# A Minibinder for MarR, Question by Question

The target is a regulatory protein of the MarR family from Clostridia, and the chain used here may be only one domain of it. MarR-family proteins are bacterial transcription regulators.

Target sequence: MLNKRQIMIELDGLFQKVVKEENCQFKELLHENITPAQFMLLKLICHKAECKAADIAQILEVSPAAATNMLERLYKNGWIERGRSEKDRRVVWLKLTPSGKELLTDVEARRIDLMLERFKNVTEEEMVFIKKIFLNVLNNMKPD

The binder is an 88-residue minibinder built from three helices.

Starting binder sequence: SDLWIPLLIEATKRAVRNNPNLSDDEKRRLLDEVTDIGDVIGILEALIQEIEDADDDDDDEEEKRELKEKFKKHIEKLKQILPEVMNQ

Predicted complex (target, then binder):
């Protein structure tokens, strides 16, 4: 009979294997011209209300040259564009183009489809039970 | 990659949503900050993985190791913000 500690060690190992496989499959979902890091950067730009190029270097703690290189790939593929503030014409922000928004939406939809395929033999009852377990774990992470 | 980071992000967001002492504006700002933290961690983990995938092809192993350590330290700093947000 396995004790709870031994079960948790096994779960941690299994979880790491699943995440590793998920990361490999995610890379295959991406178009040939974008890396996982560049795609995640696109998500960051989408989520931030006002995102400037200088902010990217600062928030990631990378050199300005590294941030410029990452952004130039996104510009060249037409996924981001530069906008200028009408209030202060010296301010230039990054925003997603319609093509960039479509890329985000398409990849995320494919991610969900892949997860559904991985869970195809898991019953709805089992899915509900897993959800309940995760909600319990979230509550134990010291919510106030 | 740390498998518990997505759970920690979600737990932090839930704590913010359920905090009766925060105004709607404060909740919005904190949820945006936690979202940004999650996105930045994701970028840094992907960059670490890219360095590791190229590991055997480069003669500058020390520079690669230092860059990975820098990213890992940044991830740990970002993770330390999450408990502070939870306890607002």
């Amino acid at each position: 009979m396995l004790n709870k500690r031994q079960i948790m060690i096994e779960l941690d190992g299994l979880f790491q294997k699943v995440v590793k496989e998920e990361n490999c499959q995610f890379k295959e979902l991406l178009h040939e011209n974008i890396t996982p890091a560049q795609f995640m950067l696109l998500k960051l730009i989408c989520h931030k209300a006002e995102c400037k190029a200088a902010d990217i270097a600062q928030i990631l703690e990378v050199s300005p040259a590294a941030a410029t290189n990452m952004l130039e790939r996104l510009y060249k593929n037409g996924w981001i564009e530069r906008g200028r503030s009408e209030k202060d014409r010296r301010v230039v922000w990054l925003k997603l183009t319609p093509s960039g928004k479509e890329l985000l939406t398409d990849v995320e939809a494919r991610r969900i489809d892949l997860m559904l395929e991985r869970f195809k033999n898991v019953t709805e009852e089992e899915m509900v039970f897993i959800k309940k377990i995760f909600l319990n774990v979230l509550n134990n992470m010291k919510p106030d | 990659s740390d498998l518990w980071i997505p759970l920690l992000i979600e737990a932090t967001k839930r704590a913010v949503r359920n905090n009766p002492n925060l105004s709607d504006d404060e909740k919005r700002r904190l949820l945006d900050e936690v979202t940004d933290i999650g996105d930045v961690i994701g970028i840094l983990e992907a960059l670490i993985q890219e360095i590791e995938d190229a590991d055997d092809d480069d003669d500058d192993e020390e520079e690669k190791r230092e860059l990975k350590e820098k990213f890992k330290k940044h991830i740990e700093k970002l993770k330390q913000i999450l408990p502070e947000v939870m306890n607002q």

The site is a mostly helical surface. Its greasy parts include the target's Phe15, Val19, Met40, Leu41, Leu44, Ile59, Leu60, Phe134, Leu138 and Met141. Charged and polar residues lie around them, among them Lys27, His47, Lys48, Glu61, Asn139 and Lys142. In the starting model, binder helix 1 lies against Phe134, Leu138 and Met141, helix 2 covers the patch from Pro36 to Leu60, and helix 3 reaches Leu60, Glu61 and Val62.

Both the structures and the verdicts on binding come from computation; nothing here was measured. Each round changes the parent, the best design so far, and a variant becomes the new parent only if it is predicted to bind better.

## Round 1

Problem: Leucine replaces Ala15 on binder helix 1, while on helix 2 phenylalanine replaces Val40 and leucine replaces Gly42. Val40 touches the target's Leu44 and Ile59. Do larger side chains help?

Solution: Computed binding goes down sharply, so the parent stays. The contacts alone don't explain it: Phe40 keeps both of Val40's partners and adds target Leu60, and Leu15 gains Lys142. Binder Asp39 does lose its hydrogen bond to target His47. Perhaps the added bulk fits poorly, but three substitutions came together and none can be singled out.

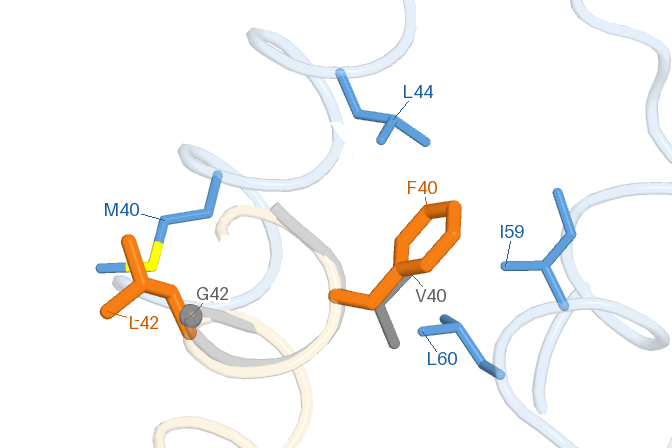
Phenylalanine in place of Val40 and leucine in place of Gly42, near target Met40, Leu44, Ile59 and Leu60; the old side chains are gray, the new ones orange and the target's residues blue. The close-ups each come from a single predicted structure, whose polar contacts are dashed; the text follows the consensus of the predictions, so the two can differ.

## Round 2

Problem: Asp53, on binder helix 2, forms a salt bridge with the target's Lys27. What does glutamate in place of Asp53 do?

Solution: By the model, the variant is neither more nor less likely to bind, and the parent is kept. Glu53 holds the same salt bridge to Lys27. Both residues carry a negative charge, which is probably what matters here, more than the extra length of glutamate.

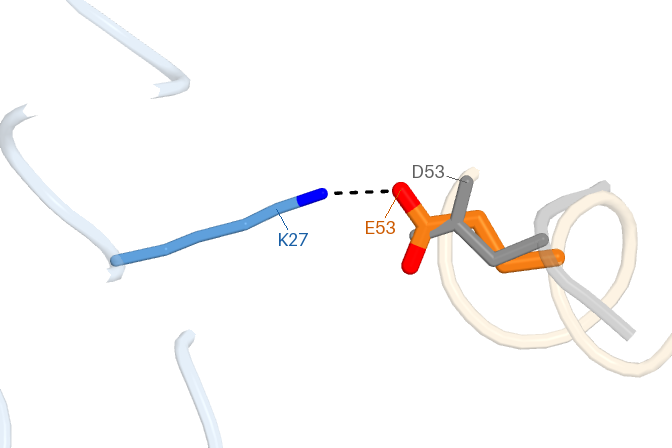
Glutamate in place of Asp53, beside target Lys27.

## Round 3

Problem: Three substitutions arrive together: glutamine in place of Leu8 on helix 1, and threonine in place of Val40 and methionine in place of Glu50 on helix 2. Leu8 rests on the target's Met141, and Glu50 hydrogen-bonds to Thr35 and to the backbone of Ala37. Can the interface absorb all three?

Solution: The trio is expected to hurt, and the parent stands. Gln8 has only a weak touch on Met141, Thr40 keeps target Ile59 but loses Leu44, and Met50 makes no steady contact. A likely reason is that greasy contact and hydrogen bonds are lost together, though the share of each substitution is unknown.

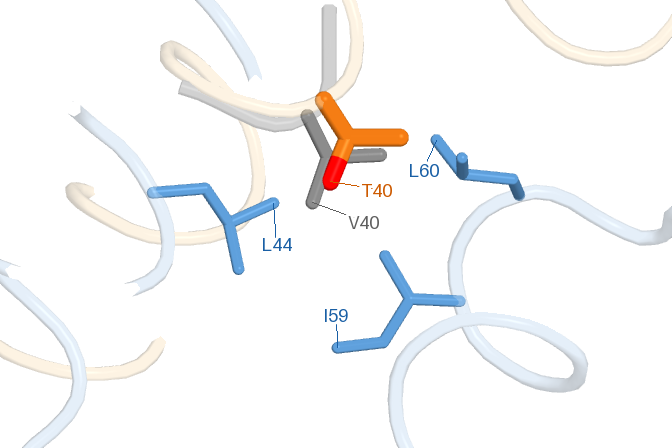
Threonine in place of Val40, with target Leu44, Ile59 and Leu60.

## Round 4

Problem: Tyrosine replaces Asp36 and phenylalanine replaces Ala46, both on helix 2, and asparagine replaces Lys77 on helix 3. Asp36 and Lys77 each hold a salt bridge, to the target's Lys48 and Glu61. Is wider contact a fair exchange for two charge pairs?

Solution: In silico the exchange comes out even, and the parent remains. Both salt bridges vanish. In return, Tyr36 lies against target Leu44, Lys48 and Ile59, while Phe46 adds Asn23, Phe26 and Met40 to Ala46's contacts with Pro36 and Ala37. The new aromatic contact may offset the lost charge pairing, but the bundle cannot prove it.

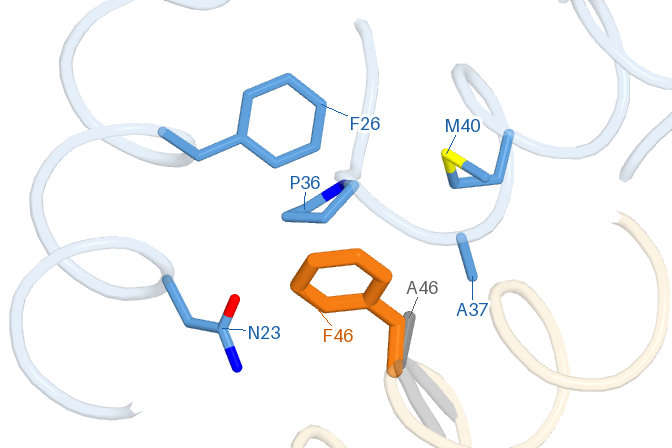
Phenylalanine in place of Ala46, among target Asn23, Phe26, Pro36, Ala37 and Met40.

## Round 5

Problem: Here methionine replaces Arg14, arginine replaces Glu50 and arginine replaces Lys70. In the parent, all three positions hydrogen-bond to the target: Arg14 to Asn139, Glu50 to Thr35 and the backbone of Ala37, and Lys70 to the backbone of Glu61. What follows?

Solution: Affinity is expected to fall heavily, and the parent is retained. The model finds no dependable placement for this variant, so its new contacts cannot be read. Arginine at position 50 reverses a charge and methionine at 14 removes one, which may contribute; the blame cannot be divided.

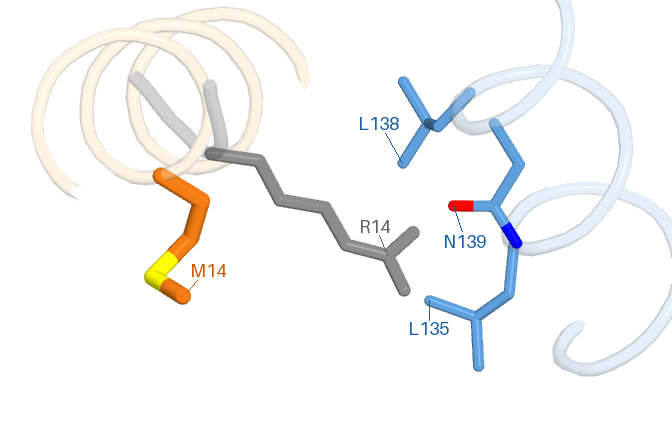
Methionine in place of Arg14, with the variant laid onto the earlier design's pose near target Leu135, Leu138 and Asn139.

## Round 6

Problem: On helix 1, aspartate replaces Glu10 and proline replaces Ala15; on helix 2, isoleucine replaces Leu44. Glu10 lies against the target's Leu138, while the other two have little or no contact. How much changes?

Solution: Very little: the variant performs level with the parent in silico and is not carried forward. Asp10, one carbon shorter, only grazes Leu138, and Ile44 touches target Leu60 as lightly as before. Hydrogen bonds from Arg14 and Lys70 also disappear, yet the prediction holds. The contacts do not say why.

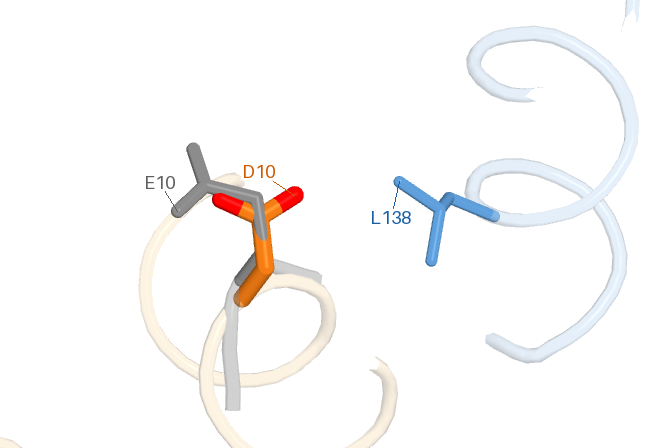
Aspartate in place of Glu10, near target Leu138.

## Round 7

Problem: Ile43 sits in the middle of helix 2 and touches four of the target's greasy residues: Met40, Leu41, Leu44 and Leu60. What happens with alanine in place of Ile43, and nothing else changed?

Solution: The variant underperforms in silico, so the parent holds. Ala43 keeps only faint contact with Met40 and Leu60. The likely reason is size, since alanine is too small to fill the space isoleucine occupied. This is a single substitution, so the predicted loss belongs to position 43.

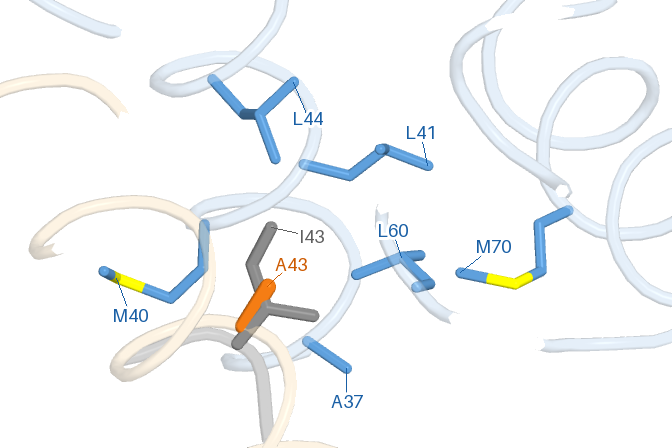
Alanine in place of Ile43, with target Ala37, Met40, Leu41, Leu44, Leu60 and Met70.

## Round 8

Problem: Ser1, at the very start of the binder, lies just within reach of the target's Val19. Would isoleucine in place of Ser1 gain a greasy contact there?

Solution: No gain appears; predicted affinity is essentially unchanged and the parent carries on. Ile1 makes no steady contact with the target at all. A greasy side chain probably adds little where it meets nothing.

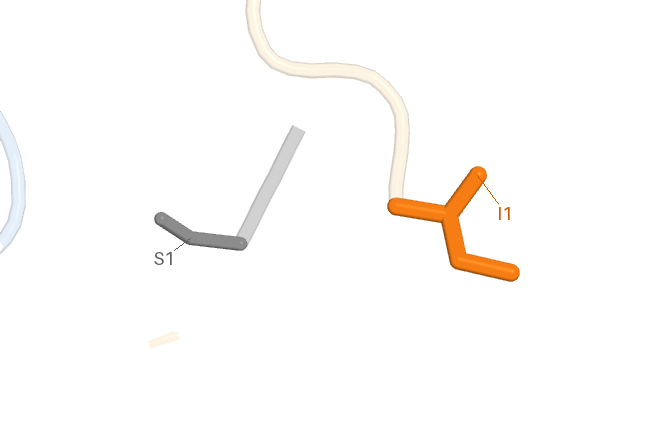
Isoleucine in place of Ser1, with the old binder laid onto the new pose and no target residue close enough to be drawn.

## Round 9

Problem: Lysine replaces Leu3 in the loop before helix 1, histidine replaces Arg14, and arginine replaces Lys70. Leu3 lies on the target's Phe15, Gln16 and Val19. Can a charged residue serve in its place?

Solution: Taken together, the three are expected neither to help nor to hurt, and the parent stays. Lys3 gives up Phe15 and Val19 but forms a salt bridge with target Asp12. His14 keeps the hydrogen bond to Asn139 and adds Leu138, while Arg70 barely meets Glu61. One reading is that the new charge pair makes up for lost greasy contact.

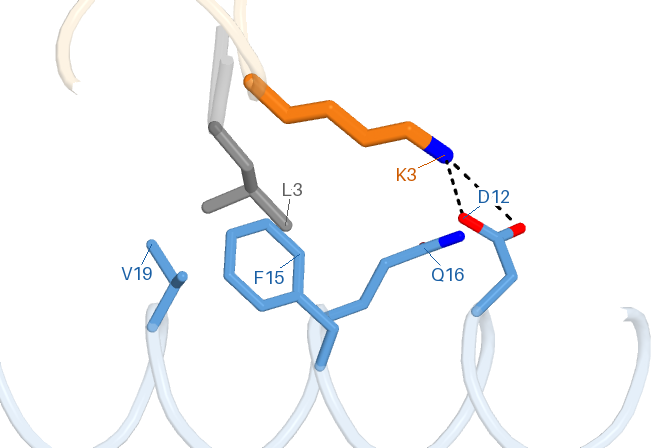
Lysine in place of Leu3, near target Asp12, Phe15, Gln16 and Val19.

## Round 10

Problem: Glycine replaces Ala46 on helix 2; on helix 3, isoleucine replaces Lys68 and arginine replaces Lys77. Ala46 meets the target's Pro36 and Ala37, Lys68 meets nothing, and Lys77 pairs with Glu61. Which of these contacts survive?

Solution: Computed binding barely moves, and the parent is kept. Arg77 preserves the salt bridge with Glu61, as its matching charge would suggest. Gly46 has almost no side chain and only brushes Ala37, and Ile68 remains without a partner. Binder Glu50 also loses its bond to the backbone of Ala37, without a visible penalty.

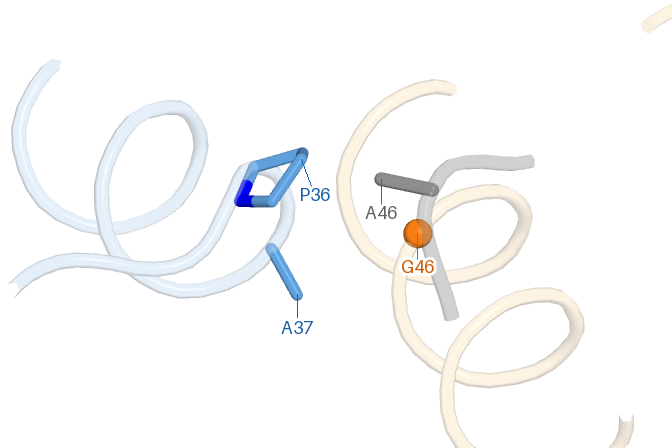
Glycine in place of Ala46, beside target Pro36 and Ala37.

## Round 11

Problem: Valine replaces Ala11 on helix 1, and on helix 2 leucine replaces Ile43 and isoleucine replaces Glu50. Every newcomer is greasy. Does that suit these three places?

Solution: The model makes this variant far less likely to bind, leaving the parent in place. No trustworthy pose emerges, so the new contacts are unknown. Isoleucine cannot replace Glu50's hydrogen bonds to target Thr35 and the Ala37 backbone, a plausible part of the loss. Whether leucine at 43 is harmful in itself remains open.

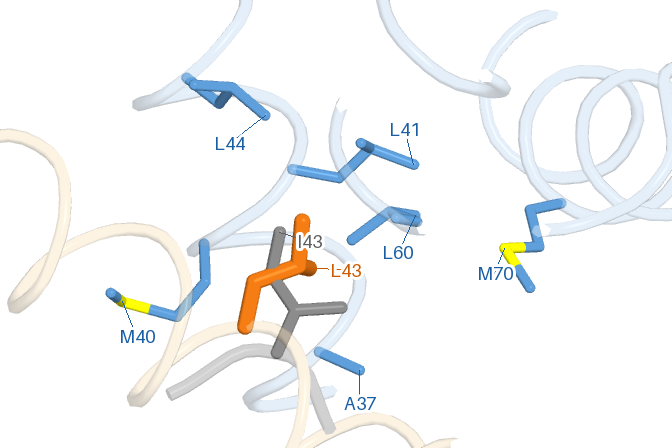
Leucine in place of Ile43, around target Ala37, Met40, Leu41, Leu44, Leu60 and Met70.

## Round 12

Problem: Three neighbors on helix 2 change: alanine in place of Val40, histidine in place of Ala46 and asparagine in place of Leu47. In the parent they cover the target's Leu44, Ile59, Pro36 and Ala37. What is the combined effect?

Solution: A steep drop in predicted affinity, and no change of parent. Again the model cannot place the binder with confidence. The set removes greasy surface at 40 and brings polar groups to 46 and 47, which probably weakens this side of the helix. No single substitution can be held responsible.

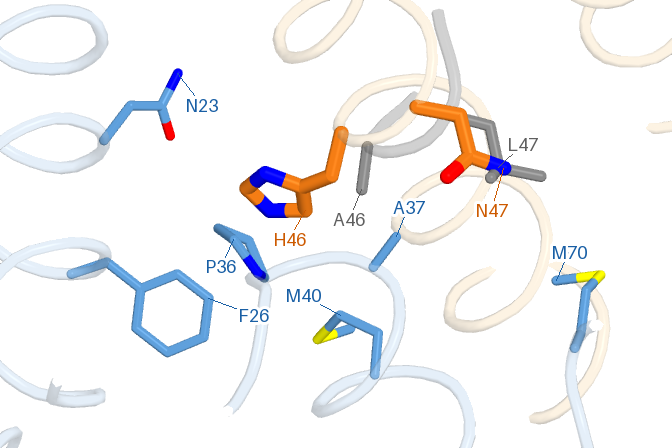
Histidine in place of Ala46 and asparagine in place of Leu47, near target Asn23, Phe26, Pro36, Ala37, Met40 and Met70.

## Round 13

Problem: Glutamine replaces Asn18 near the end of helix 1, serine replaces Asp32 on helix 2, and arginine replaces Lys77 on helix 3. Only Lys77 has a steady contact in the parent, its salt bridge with the target's Glu61. Can such edge positions matter?

Solution: The variant outperforms the parent in silico and becomes the new parent. Gln18 gains a hydrogen bond to target Lys142, perhaps because it is longer than asparagine. Arg77 keeps the pairing with Glu61, and Ser32 touches nothing. The new bond is a reasonable candidate for the gain, not a proven one.

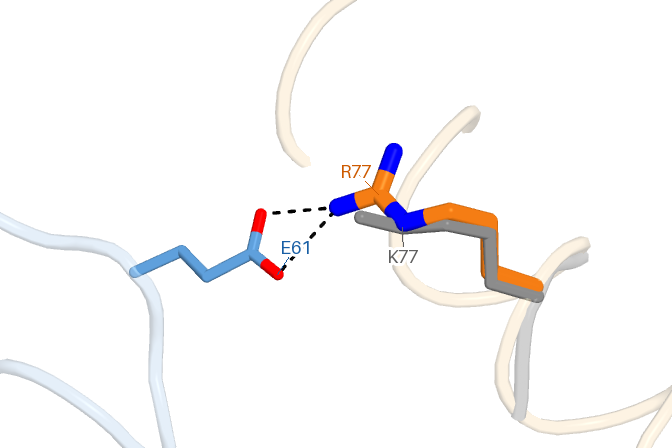
Arginine in place of Lys77, beside target Glu61.

## Round 14

Problem: Working from the new parent, proline replaces Leu7 on helix 1, while glutamate replaces Asp39 and lysine replaces Ile43 on helix 2. Leu7 touches the target's Phe134, Leu138 and Met141; Asp39 hydrogen-bonds to His47. What should one expect?

Solution: Computed binding falls a long way, so the parent of Round 13 continues. The pose is too uncertain to read. Lysine places a charge where Ile43 met only greasy side chains, and proline tends to disrupt helices. Either could plausibly do damage, and the round does not separate them.

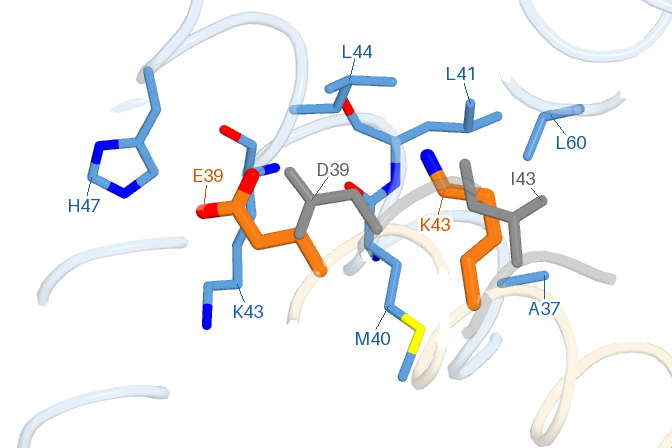
Lysine in place of Ile43 and glutamate in place of Asp39, with target Ala37, Met40, Leu41, Lys43, Leu44, His47 and Leu60.

## Round 15

Problem: Glutamate replaces Trp4 at the start of helix 1, lysine replaces the recently gained Gln18, and isoleucine replaces Lys70 on helix 3. Trp4 lies on the target's Phe15. Do these places accept a change of character?

Solution: The combination is expected to reduce affinity severely, and the parent is unchanged. Glu4 loses Phe15, Lys18 puts a positive charge close to target Lys142, and Ile70 no longer bonds to the backbone of Glu61. Lost aromatic contact and like charges side by side are likely contributors, in unknown proportion.

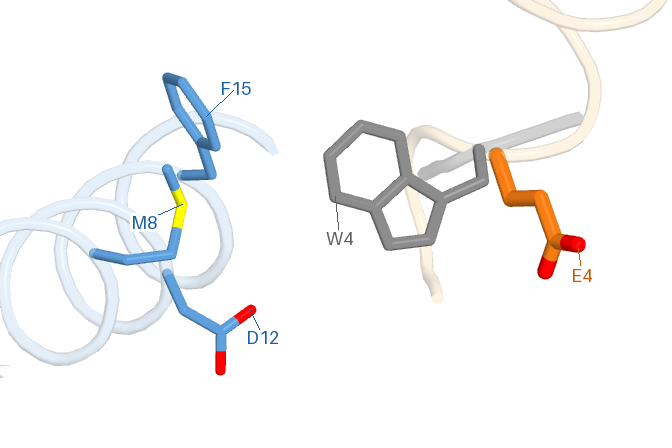
Glutamate in place of Trp4, near target Met8, Asp12 and Phe15.

## Round 16

Problem: In the current parent's model, Leu3 has no steady contact with the target. What does phenylalanine in place of Leu3 do, as the only substitution?

Solution: It is expected to enhance affinity, and the variant becomes the parent. Phe3 lies against target Phe15, Val19 and Phe134. A broad aromatic side chain probably suits this greasy corner better than leucine. The predicted gain belongs to this one substitution, even though binder His74 loses a hydrogen bond to the backbone of Leu60.

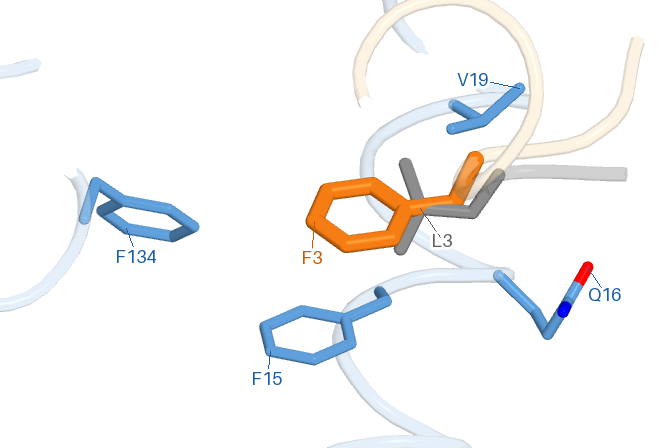
Phenylalanine in place of Leu3, among target Phe15, Gln16, Val19 and Phe134.

## Round 17

Problem: On helix 2, asparagine replaces Leu47 and aspartate replaces Glu50; near the end of helix 3, proline replaces Asn87. Aspartate keeps the charge of Glu50. Is charge enough?

Solution: Apparently not in this company: the variant is far less likely to bind, by the model, and the parent stays. Asp50 only skims Thr35, Pro36 and Ala37, and both hydrogen bonds are gone, perhaps because its side chain is shorter. Asn47 also has little hold on Ala37. The two effects cannot be told apart.

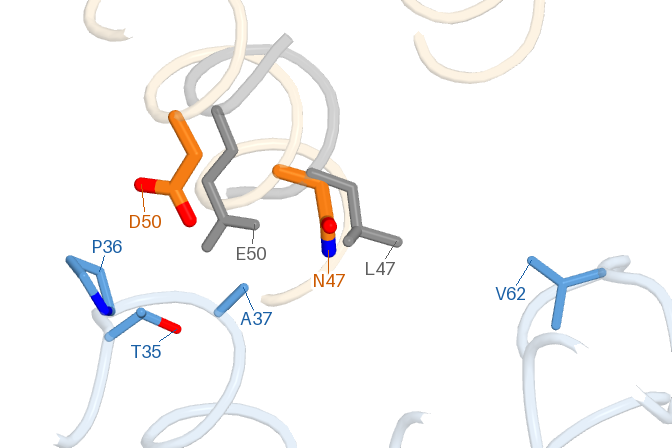
Aspartate in place of Glu50 and asparagine in place of Leu47, near target Thr35, Pro36, Ala37 and Val62.

## Round 18

Problem: Threonine replaces Ile5 and arginine replaces Leu8 on helix 1, and valine replaces Ile43 on helix 2. Ile5 touches nothing, Leu8 rests on the target's Met141, and Ile43 meets Met40, Leu41, Leu44 and Leu60. Is this trimming or loss?

Solution: Computed binding goes up, and this variant becomes the parent. Arg8 still lies on Met141, and Val43 keeps Met40, Leu41 and Leu60, letting go only of Leu44. Valine is perhaps still large enough for the pocket. The contacts show no clear source for the gain, and credit is shared among the three.

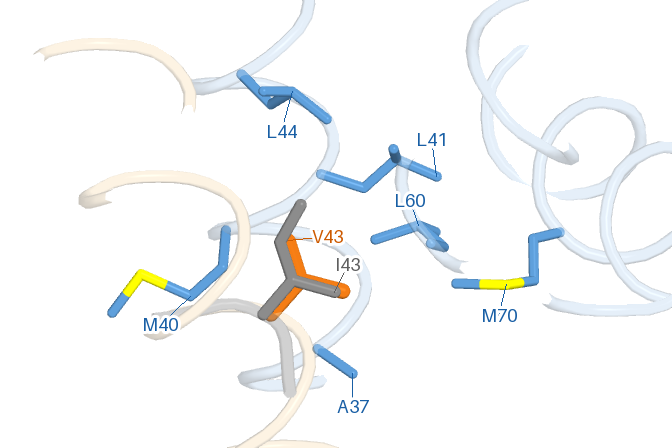
Valine in place of Ile43, with target Ala37, Met40, Leu41, Leu44, Leu60 and Met70.

## The final design and its lessons

The Round 18 variant is the best design overall, with a large predicted improvement over the start. It differs from the start at positions 3, 5, 8, 18, 32, 43 and 77.

Final binder sequence: SDFWTPLRIEATKRAVRQNPNLSDDEKRRLLSEVTDIGDVIGVLEALIQEIEDADDDDDDEEEKRELKEKFKKHIERLKQILPEVMNQ

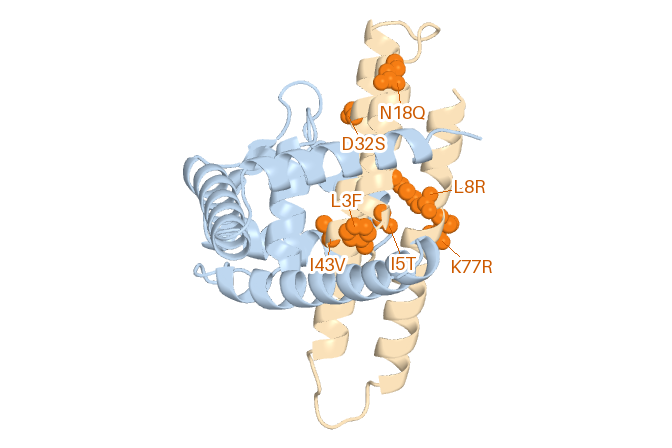
The whole final complex, with the target pale blue, the binder pale orange and the side chains that differ from the start shown as orange spheres.

What does this target want from a binder? The predictions favor a greasy core on helix 2. Position 43 needs a mid-sized greasy side chain: alanine alone is predicted to hurt, valine sits in the best design, and lysine appears only in a failing bundle. At position 40, valine is the safe choice, since phenylalanine, threonine and alanine all came in bundles that lost. Leu47 also looks worth keeping; both bundles with asparagine there fell sharply.

At the start of the binder, an aromatic residue at position 3 has the clearest support, facing target Phe15, Val19 and Phe134. Trp4 and Leu7 probably belong to the same greasy surface, though each was tested only in company.

Among polar positions, Glu50 stands out. Methionine, arginine, isoleucine and aspartate all accompanied predicted losses, so its hydrogen bonds to Thr35 and the Ala37 backbone seem worth preserving. Position 53 wants a negative charge for Lys27, and aspartate and glutamate serve equally. Near Lys142, glutamine at 18 looks favorable and a positive charge looks risky. Positions 46 and 77 are more forgiving, although histidine at 46 appeared in a losing bundle.

Best avoided, then, are charge in the pocket around position 43, side chains too small to fill it, and the loss of Glu50. These remain predictions, and most rest on substitutions made together.